# Fitting a minibinder to a DinB-like protein

An asparagine sits on a helix of the DinB-like domain-containing protein from Bacillales, offering a polar amide among largely nonpolar neighbours. That surface is the target here for a helical minibinder of 84 residues.

Target sequence: MSEMIIDTAKKVRQVVLYQVQAVPEELFDIQADSYNNTIRWNIGHMIYWMDTYMTLAFSKESAIPASYASFFNSGTAPANWAETPPPKEELIQQLSGQLNSLSELAPESLEVQLEAPLQFGPLTFNRAGELLNFAVVHEGMHIATCNCLLKVIQGNTNEKV

Starting binder sequence: MSEEEEELAEVAMAMVDRAEEEFEELREAYEEARRGGDEEAALLFLLALVNLLVMYFEQRGEYEEDEEIRRLVERAKEKLRRLQ

Here is the predicted structure of the unmutated complex.
Amino acid sequence: MSEMIIDTAKKVRQVVLYQVQAVPEELFDIQADSYNNTIRWNIGHMIYWMDTYMTLAFSKESAIPASYASFFNSGTAPANWAETPPPKEELIQQLSGQLNSLSELAPESLEVQLEAPLQFGPLTFNRAGELLNFAVVHEGMHIATCNCLLKVIQGNTNEKV
Amino acid sequence: MSEEEEELAEVAMAMVDRAEEEFEELREAYEEARRGGDEEAALLFLLALVNLLVMYFEQRGEYEEDEEIRRLVERAKEKLRRLQ
């Protein structure tokens, strides 16, 4: 179980890295109709929440720039950004750094009981591995959103002949 | 996608249906992962999603009181073991 969760998290992050690297940065901030977020926001949101899950699961200090909370936490939106967001190169460096952190996890660390149960929506988390599994689901959701955004952005461009 | 993966996906979507509106966003994300063409990534997402749904239902009183939910959860757990 624990080795599979870690392996899954690493493989999903590798797919995220591959897909993010393939997207030209000029597409990162295009606001598609019916979306309140962008490709850049979804990438940053994955980074922010993976850092948060790792901090909570393993009692670690945050390893990302403190400003990421104001750009990418739940409830933020690109329309409300007051400063220049992180560039693609930095986002890739953060994604890669988190992959390295996942690779350093010992499987037995996932069996650790959290200091207190955590609640996210309808779910209660009691063990570190449960949080890491949720991180995988969360990351999969946001890379899927990026893929949807990309299709809309590129479909709109192709339709203008 | 293998027959085992398709059967797990059916069970997962049935679990999403039984959770009413709590996880509809996850159904949509899974469907998009499928359409993305990376079959390994879609399978990995499905495995994590099923683990989450099993955890959700086992924490609820419905798991103890609803035989249909209990069967669905146990079927999901068995299919997870086969794919791991």

The asparagine is the target's Asn133. In the starting model, the binder's third helix runs across it, reaching from target Lys11 to the strand around target Leu123. The binder's second helix lies alongside, against target Pro122 and Met141.

Every effect below comes from comparing the scores of predicted interfaces, so structures and outcomes alike are computed rather than measured. A script chooses the edits, always in the binder, and each mutant is built from and judged against the best design so far, the incumbent.

## 1. What does p.Asn51Thr do in the third helix?

Prediction: The mutant is expected to be a much weaker binder, and the starting design remains the incumbent.

Binder Asn51 rests against target Asn133 and forms a hydrogen bond with it. Threonine can form hydrogen bonds too, but it is shorter and branches next to the backbone, so it may not reach. The mutant has no reliable placement on the target, which leaves its contacts unknown.

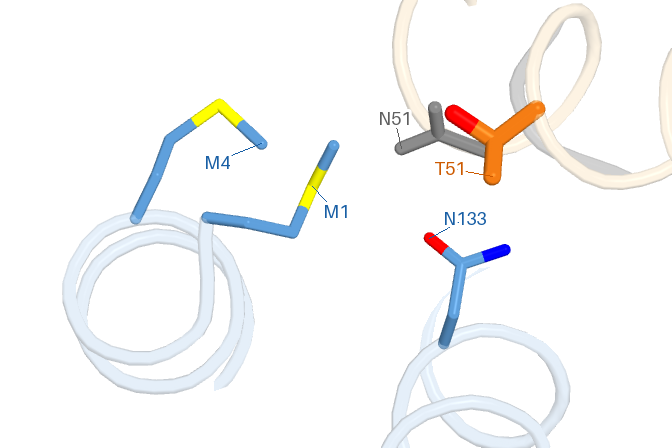
The p.Asn51Thr edit, laid onto the earlier design's pose, with the old side chain in gray, the new one in orange and target Met1, Met4 and Asn133 in blue. Dashes in these pictures mark polar contacts in a single prediction; the description keeps to bonds found in a majority of the models.

## 2. How does p.Asn51Ser compare?

Prediction: This edit is predicted to weaken binding greatly and is dropped.

Again the binder cannot be placed with confidence. Serine lacks threonine's branch, so branching alone is an unlikely explanation for both results. Each replaces an amide with a shorter hydroxyl side chain, suggesting that the link to target Asn133 depends on asparagine's reach and geometry.

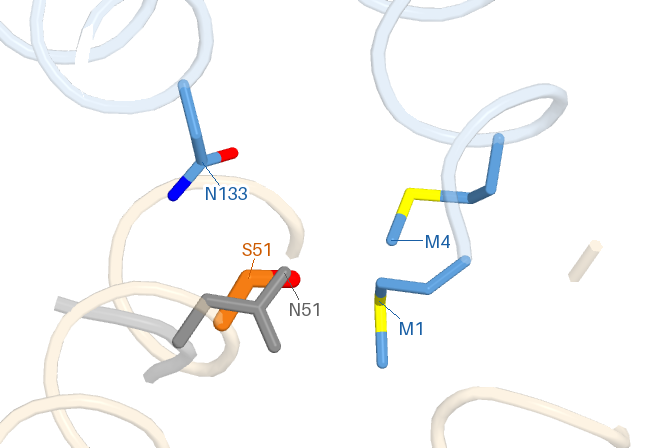
The p.Asn51Ser edit beside target Met1, Met4 and Asn133.

## 3. What follows from p.Arg60Lys with p.Gln84His?

Prediction: The pair is superior by the score, and this mutant becomes the incumbent.

Binder position 60 lies in a loop and makes no lasting contact with the target as either arginine or lysine. At the binder's C-terminus, histidine leans on target Met4, as glutamine does. Elsewhere, binder Leu26 loses contact with target Val137. These contacts do not explain the gain, and neither edit can claim it alone.

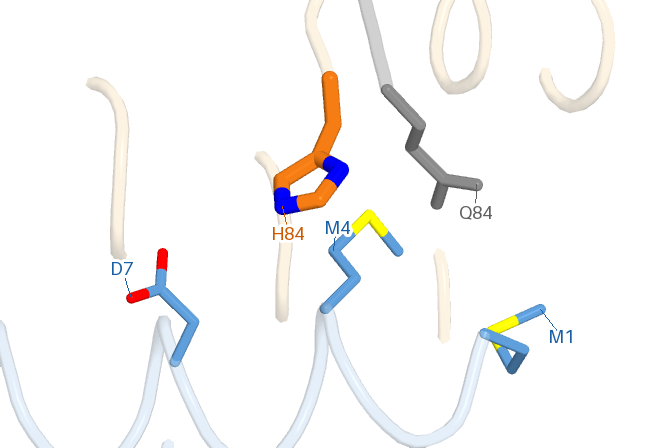
The p.Gln84His edit with target Met1, Met4 and Asp7.

## 4. How do p.Glu32Arg and p.Leu44Met fare together?

Prediction: Binding is predicted to weaken sharply, so neither edit is kept.

In the incumbent, Glu32 on the second helix lies against target Ala144 and Cys148, while Leu44 on the third meets target Thr8, Lys11 and Val12. The mutant yields no trustworthy pose. Arginine reverses the charge near target Lys151, and methionine trades a branched shape for a flexible chain, so either could be responsible.

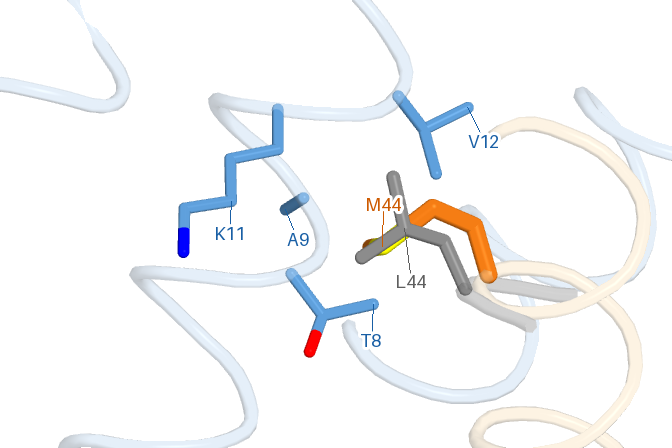
The p.Leu44Met edit, laid onto the earlier design's pose, with target Thr8, Ala9, Lys11 and Val12.

## 5. What happens with p.Ala41Leu?

Prediction: The edit is predicted to strengthen binding and is carried forward.

Ala41, early in the binder's third helix, touches target Val15. Leucine keeps that contact and extends to target Ile143, plausibly covering nonpolar surface between target helices that a methyl group leaves open. Binder Asp38 also gains a hydrogen bond to target Gln19, and binder Leu80 settles against target Met4.

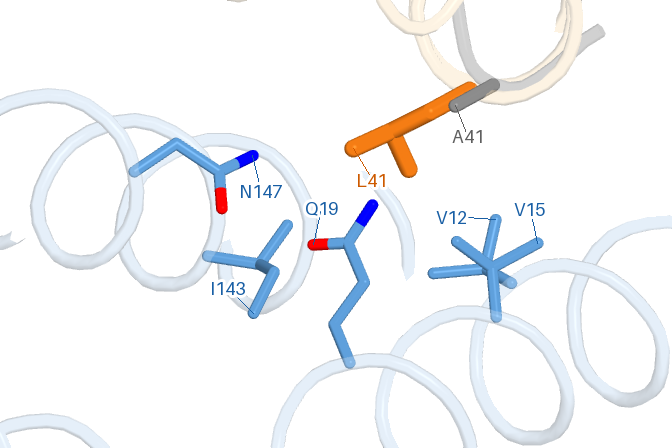
The p.Ala41Leu edit among target Val12, Val15, Gln19, Ile143 and Asn147.

## 6. What comes of p.Leu52Phe, p.Met55Asn and p.Gln59Ser?

Prediction: This mutant is far inferior by the score, and the incumbent stays.

These third-helix residues face the target's strand. Binder Leu52 sits against target Leu123, Phe134 and Val137, and binder Met55 against target Leu123, Phe125 and Glu130. Binder Gln59 forms a hydrogen bond to the backbone of target Thr124.

The mutant's placement is too uncertain to read. Phenylalanine may crowd the site, asparagine may cover it poorly, and serine may fall short of the backbone, but their effects cannot be separated.

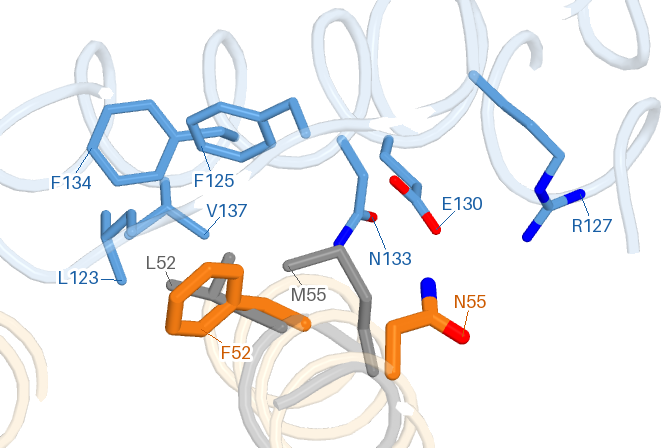
The p.Leu52Phe and p.Met55Asn edits near target Leu123, Phe125, Glu130, Phe134 and Val137.

## 7. What is the effect of p.Glu22Asp?

Prediction: Modelled binding is essentially unchanged, and the incumbent keeps its glutamate.

This second-helix position touches target Pro122 with either side chain, and binder Leu26 regains its contact with target Val137. Aspartate carries the same charge on a shorter arm, which appears to be enough for this target loop.

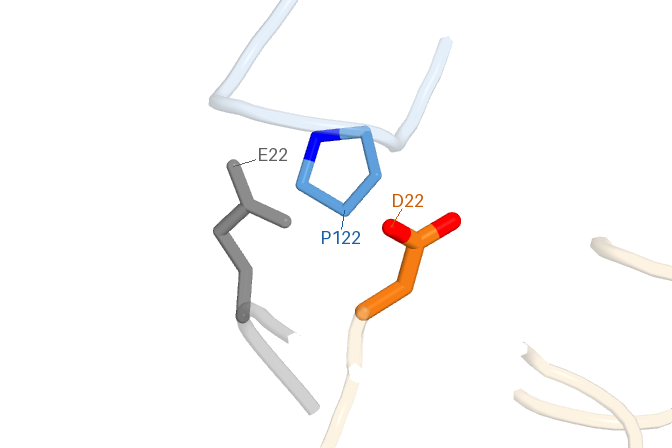
The p.Glu22Asp edit next to target Pro122.

## 8. Where do p.Leu41Glu and p.Gln59Arg lead?

Prediction: A much weaker binder is expected, and both edits are discarded.

Binder Glu41 still touches target Val15 and adds a hydrogen bond to target Gln19, but gives up target Ile143. Binder Arg59 keeps the backbone bond to target Thr124 and adds a salt bridge with target Glu130. Meanwhile, packing is lost between binder Glu25 and target Met141, and between binder Asn51 and target Asn133.

New polar contacts need not improve an interface. Here they may fail to repay the cost of stripping water from a charge beside nonpolar residues, though neither edit is tested alone.

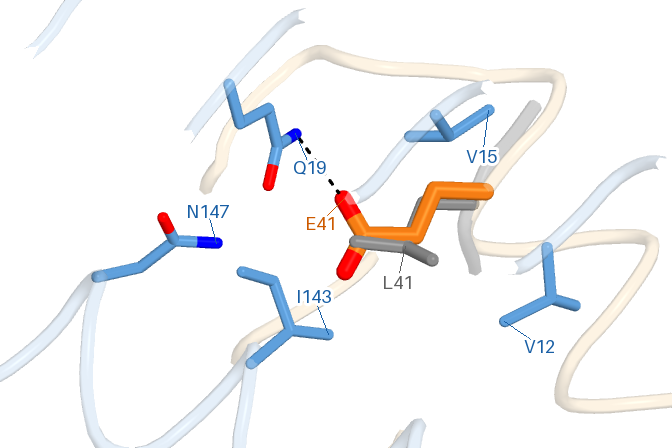
The p.Leu41Glu edit with target Val15, Gln19 and Ile143.

## 9. How does p.Leu44Ile affect the fit?

Prediction: The swap is predicted to weaken binding severely, so leucine stays.

Isoleucine retains target Lys11 and Val12 but loses target Thr8. Binder Leu41 also parts from target Val15, and a backbone hydrogen bond between binder Arg35 and target Lys151 disappears. Leucine and isoleucine have the same atoms, branched differently, so this spot on the target appears to select for shape as well as hydrophobicity.

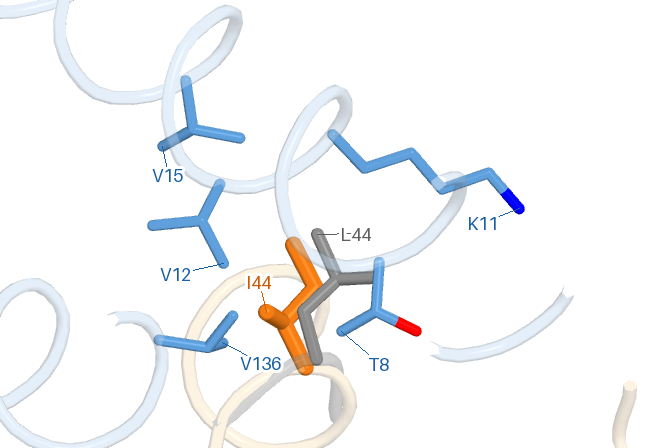
The p.Leu44Ile edit among target Thr8, Lys11, Val12, Val15 and Val136.

## 10. What do p.Glu22Asp, p.Leu26Ala and p.Ala33Ile do in the second helix?

Prediction: The mutant is expected to be a stronger binder and takes over as incumbent with all three edits.

Binder Asp22 keeps the contact with target Pro122, while Ala26 only grazes target Met141, where leucine sits snugly. Binder Ile33 brushes target Ala144, as alanine does, and also target Gly140. Binder Phe23 loses its packing with target Pro122 and Leu123, as does binder Glu25 with target Met141.

In exchange, binder Glu32 gains contact with target Ala144 and Asn147 and a salt bridge to target Lys151. The helix may be settling in favor of its far end. Since p.Glu22Asp alone is neutral in an earlier background, the other edits or the combination probably account for the gain.

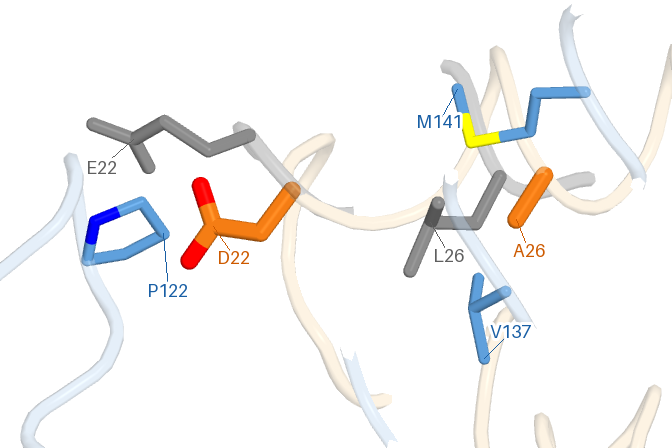
The p.Glu22Asp and p.Leu26Ala edits with target Pro122, Val137 and Met141.

## 11. How does the design respond to p.Phe23Ile and p.Ala26Gly?

Prediction: By the score it is inferior, and the incumbent holds.

Binder position 23 skims target Leu123 with either side chain, whereas Gly26 loses alanine's light touch on target Met141. Glycine also tends to destabilize helices, which could contribute, but an effect of the isoleucine cannot be excluded.

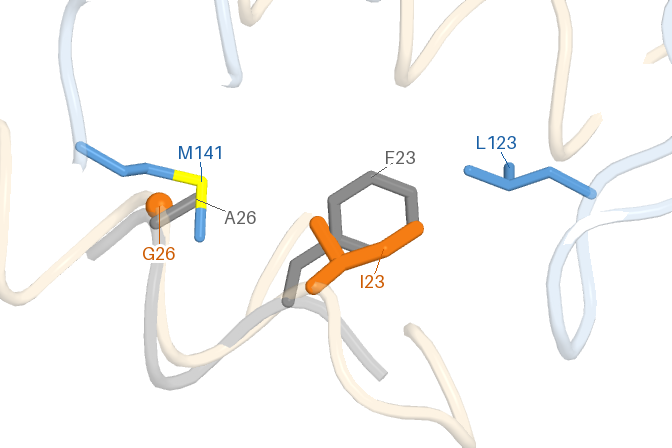
The p.Phe23Ile and p.Ala26Gly edits beside target Leu123 and Met141.

## 12. What results from p.Asp38Ser with p.Phe45Tyr?

Prediction: The mutant is expected to bind about as well as the incumbent and is not adopted.

Binder loop position 38 stays in marginal contact with target Val15 and Gln19. On the third helix, Tyr45 covers target Val137, Gly140 and Met141 just as phenylalanine does. The target's glycine probably leaves room for a ring, and the added hydroxyl seems to be tolerated.

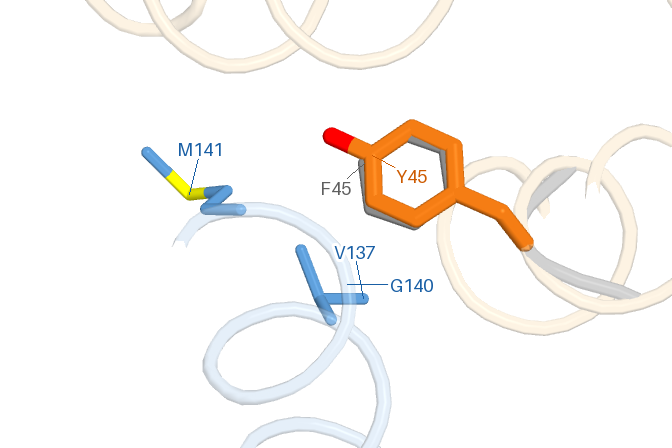
The p.Phe45Tyr edit with target Val137, Gly140 and Met141.

## 13. How do p.Leu41Thr, p.Asn51His and p.Leu52Met combine?

Prediction: Together they are predicted to weaken binding greatly, and none is retained.

In the incumbent, Leu41 spans target Val12, Val15 and Ile143, of which threonine reaches only Val15. Binder His51 touches target Met1 and Asn133 but lacks asparagine's hydrogen bond. Binder Met52 preserves leucine's contacts with target Leu123, Phe134 and Val137. That makes the first two edits the likelier causes, without proving either.

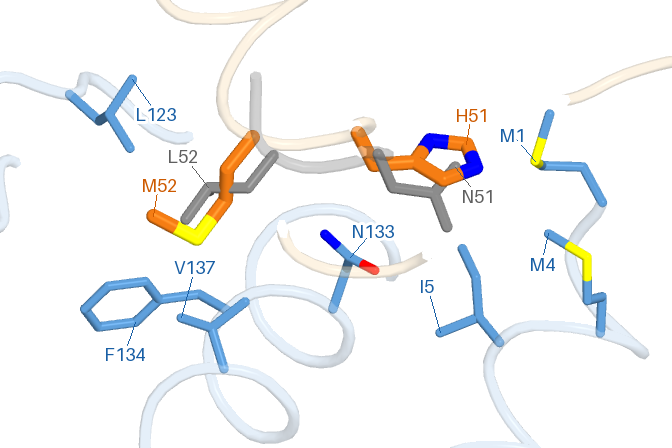
The p.Leu52Met and p.Asn51His edits near target Met1, Leu123, Asn133, Phe134 and Val137.

## 14. What does p.Leu41Lys bring?

Prediction: Lysine is far inferior by the score, and the incumbent is unchanged.

Like glutamate at this position, it touches target Val15 and forms a hydrogen bond to target Gln19. Contacts with target Val12 and Ile143 are lost, although binder Ile33 now rests on target Gly140. With both charges and threonine appearing in poorly scoring mutants, nonpolar coverage seems to matter more here than a bond to the glutamine.

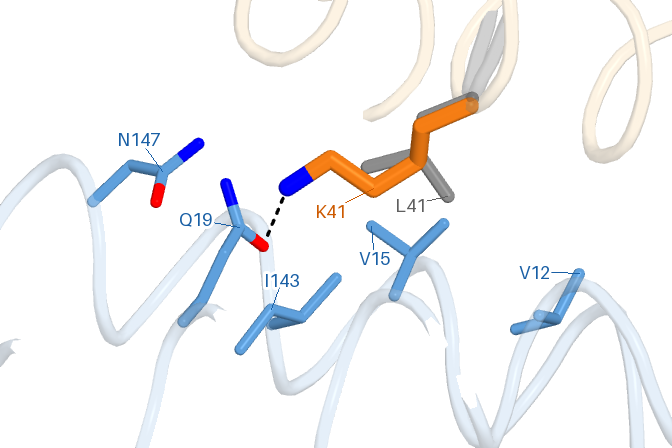
The p.Leu41Lys edit among target Val12, Val15, Gln19 and Ile143.

## 15. What happens with p.Asp22Phe, p.Phe23Ile and p.Leu44Gln?

Prediction: This mutant is expected to be a far weaker binder and is set aside.

Binder Phe22 keeps target Pro122 and adds target Leu123, while binder Ile23 has no consistent partner. Binder Gln44 stays against target Thr8 and Lys11 and forms a hydrogen bond to the threonine, but loses target Val12. Given the result for p.Leu44Ile, losing leucine's fit is a plausible cause, though it is not isolated here.

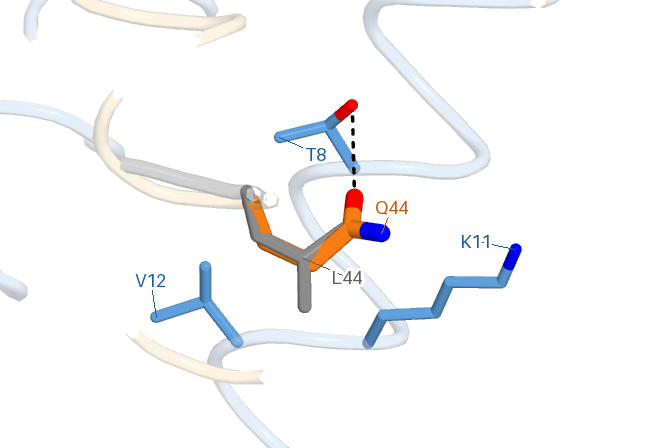
The p.Leu44Gln edit with target Thr8, Lys11 and Val12.

## What this target wants from a binder

The best design overall is mutant 10, which is predicted to bind far more strongly than the start and has a confidently modelled interface. It carries p.Glu22Asp, p.Leu26Ala, p.Ala33Ile, p.Ala41Leu, p.Arg60Lys and p.Gln84His.

Final binder sequence: MSEEEEELAEVAMAMVDRAEEDFEEAREAYEEIRRGGDEELALLFLLALVNLLVMYFEQKGEYEEDEEIRRLVERAKEKLRRLH

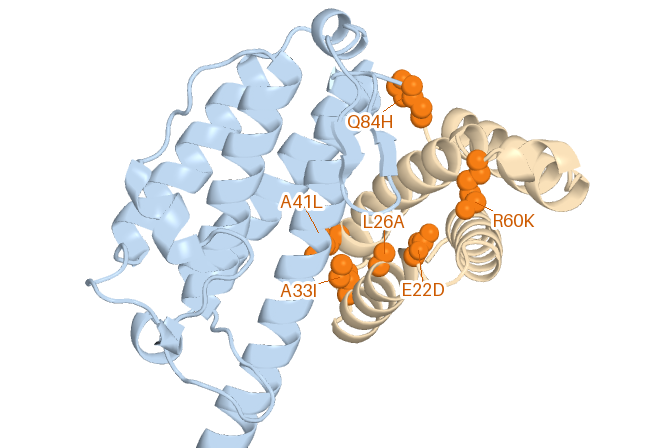
The whole final complex, with the target in pale blue, the binder in pale orange and side chains that differ from the start as orange spheres.

The predictions favor an interface carried by the binder's third helix. Single edits support leucine at 41, bridging target Val12, Val15 and Ile143; leucine at 44, fitted to target Thr8, Lys11 and Val12; and asparagine at 51, hydrogen-bonded to target Asn133.

With less direct evidence, they favor an aromatic ring at binder position 45 over target Gly140, nonpolar side chains at 52 and 55 around target Leu123, and a donor at 59 long enough to reach the backbone of target Thr124. On the binder's second helix, Glu32 pairs with target Lys151, and either acidic residue serves at 22.

The predictions argue against charge at binder position 41, short hydroxyl side chains at 51, even a conservative swap at 44 and, more tentatively, glycine at 26. They also disfavor gaining a hydrogen bond at the expense of close nonpolar packing.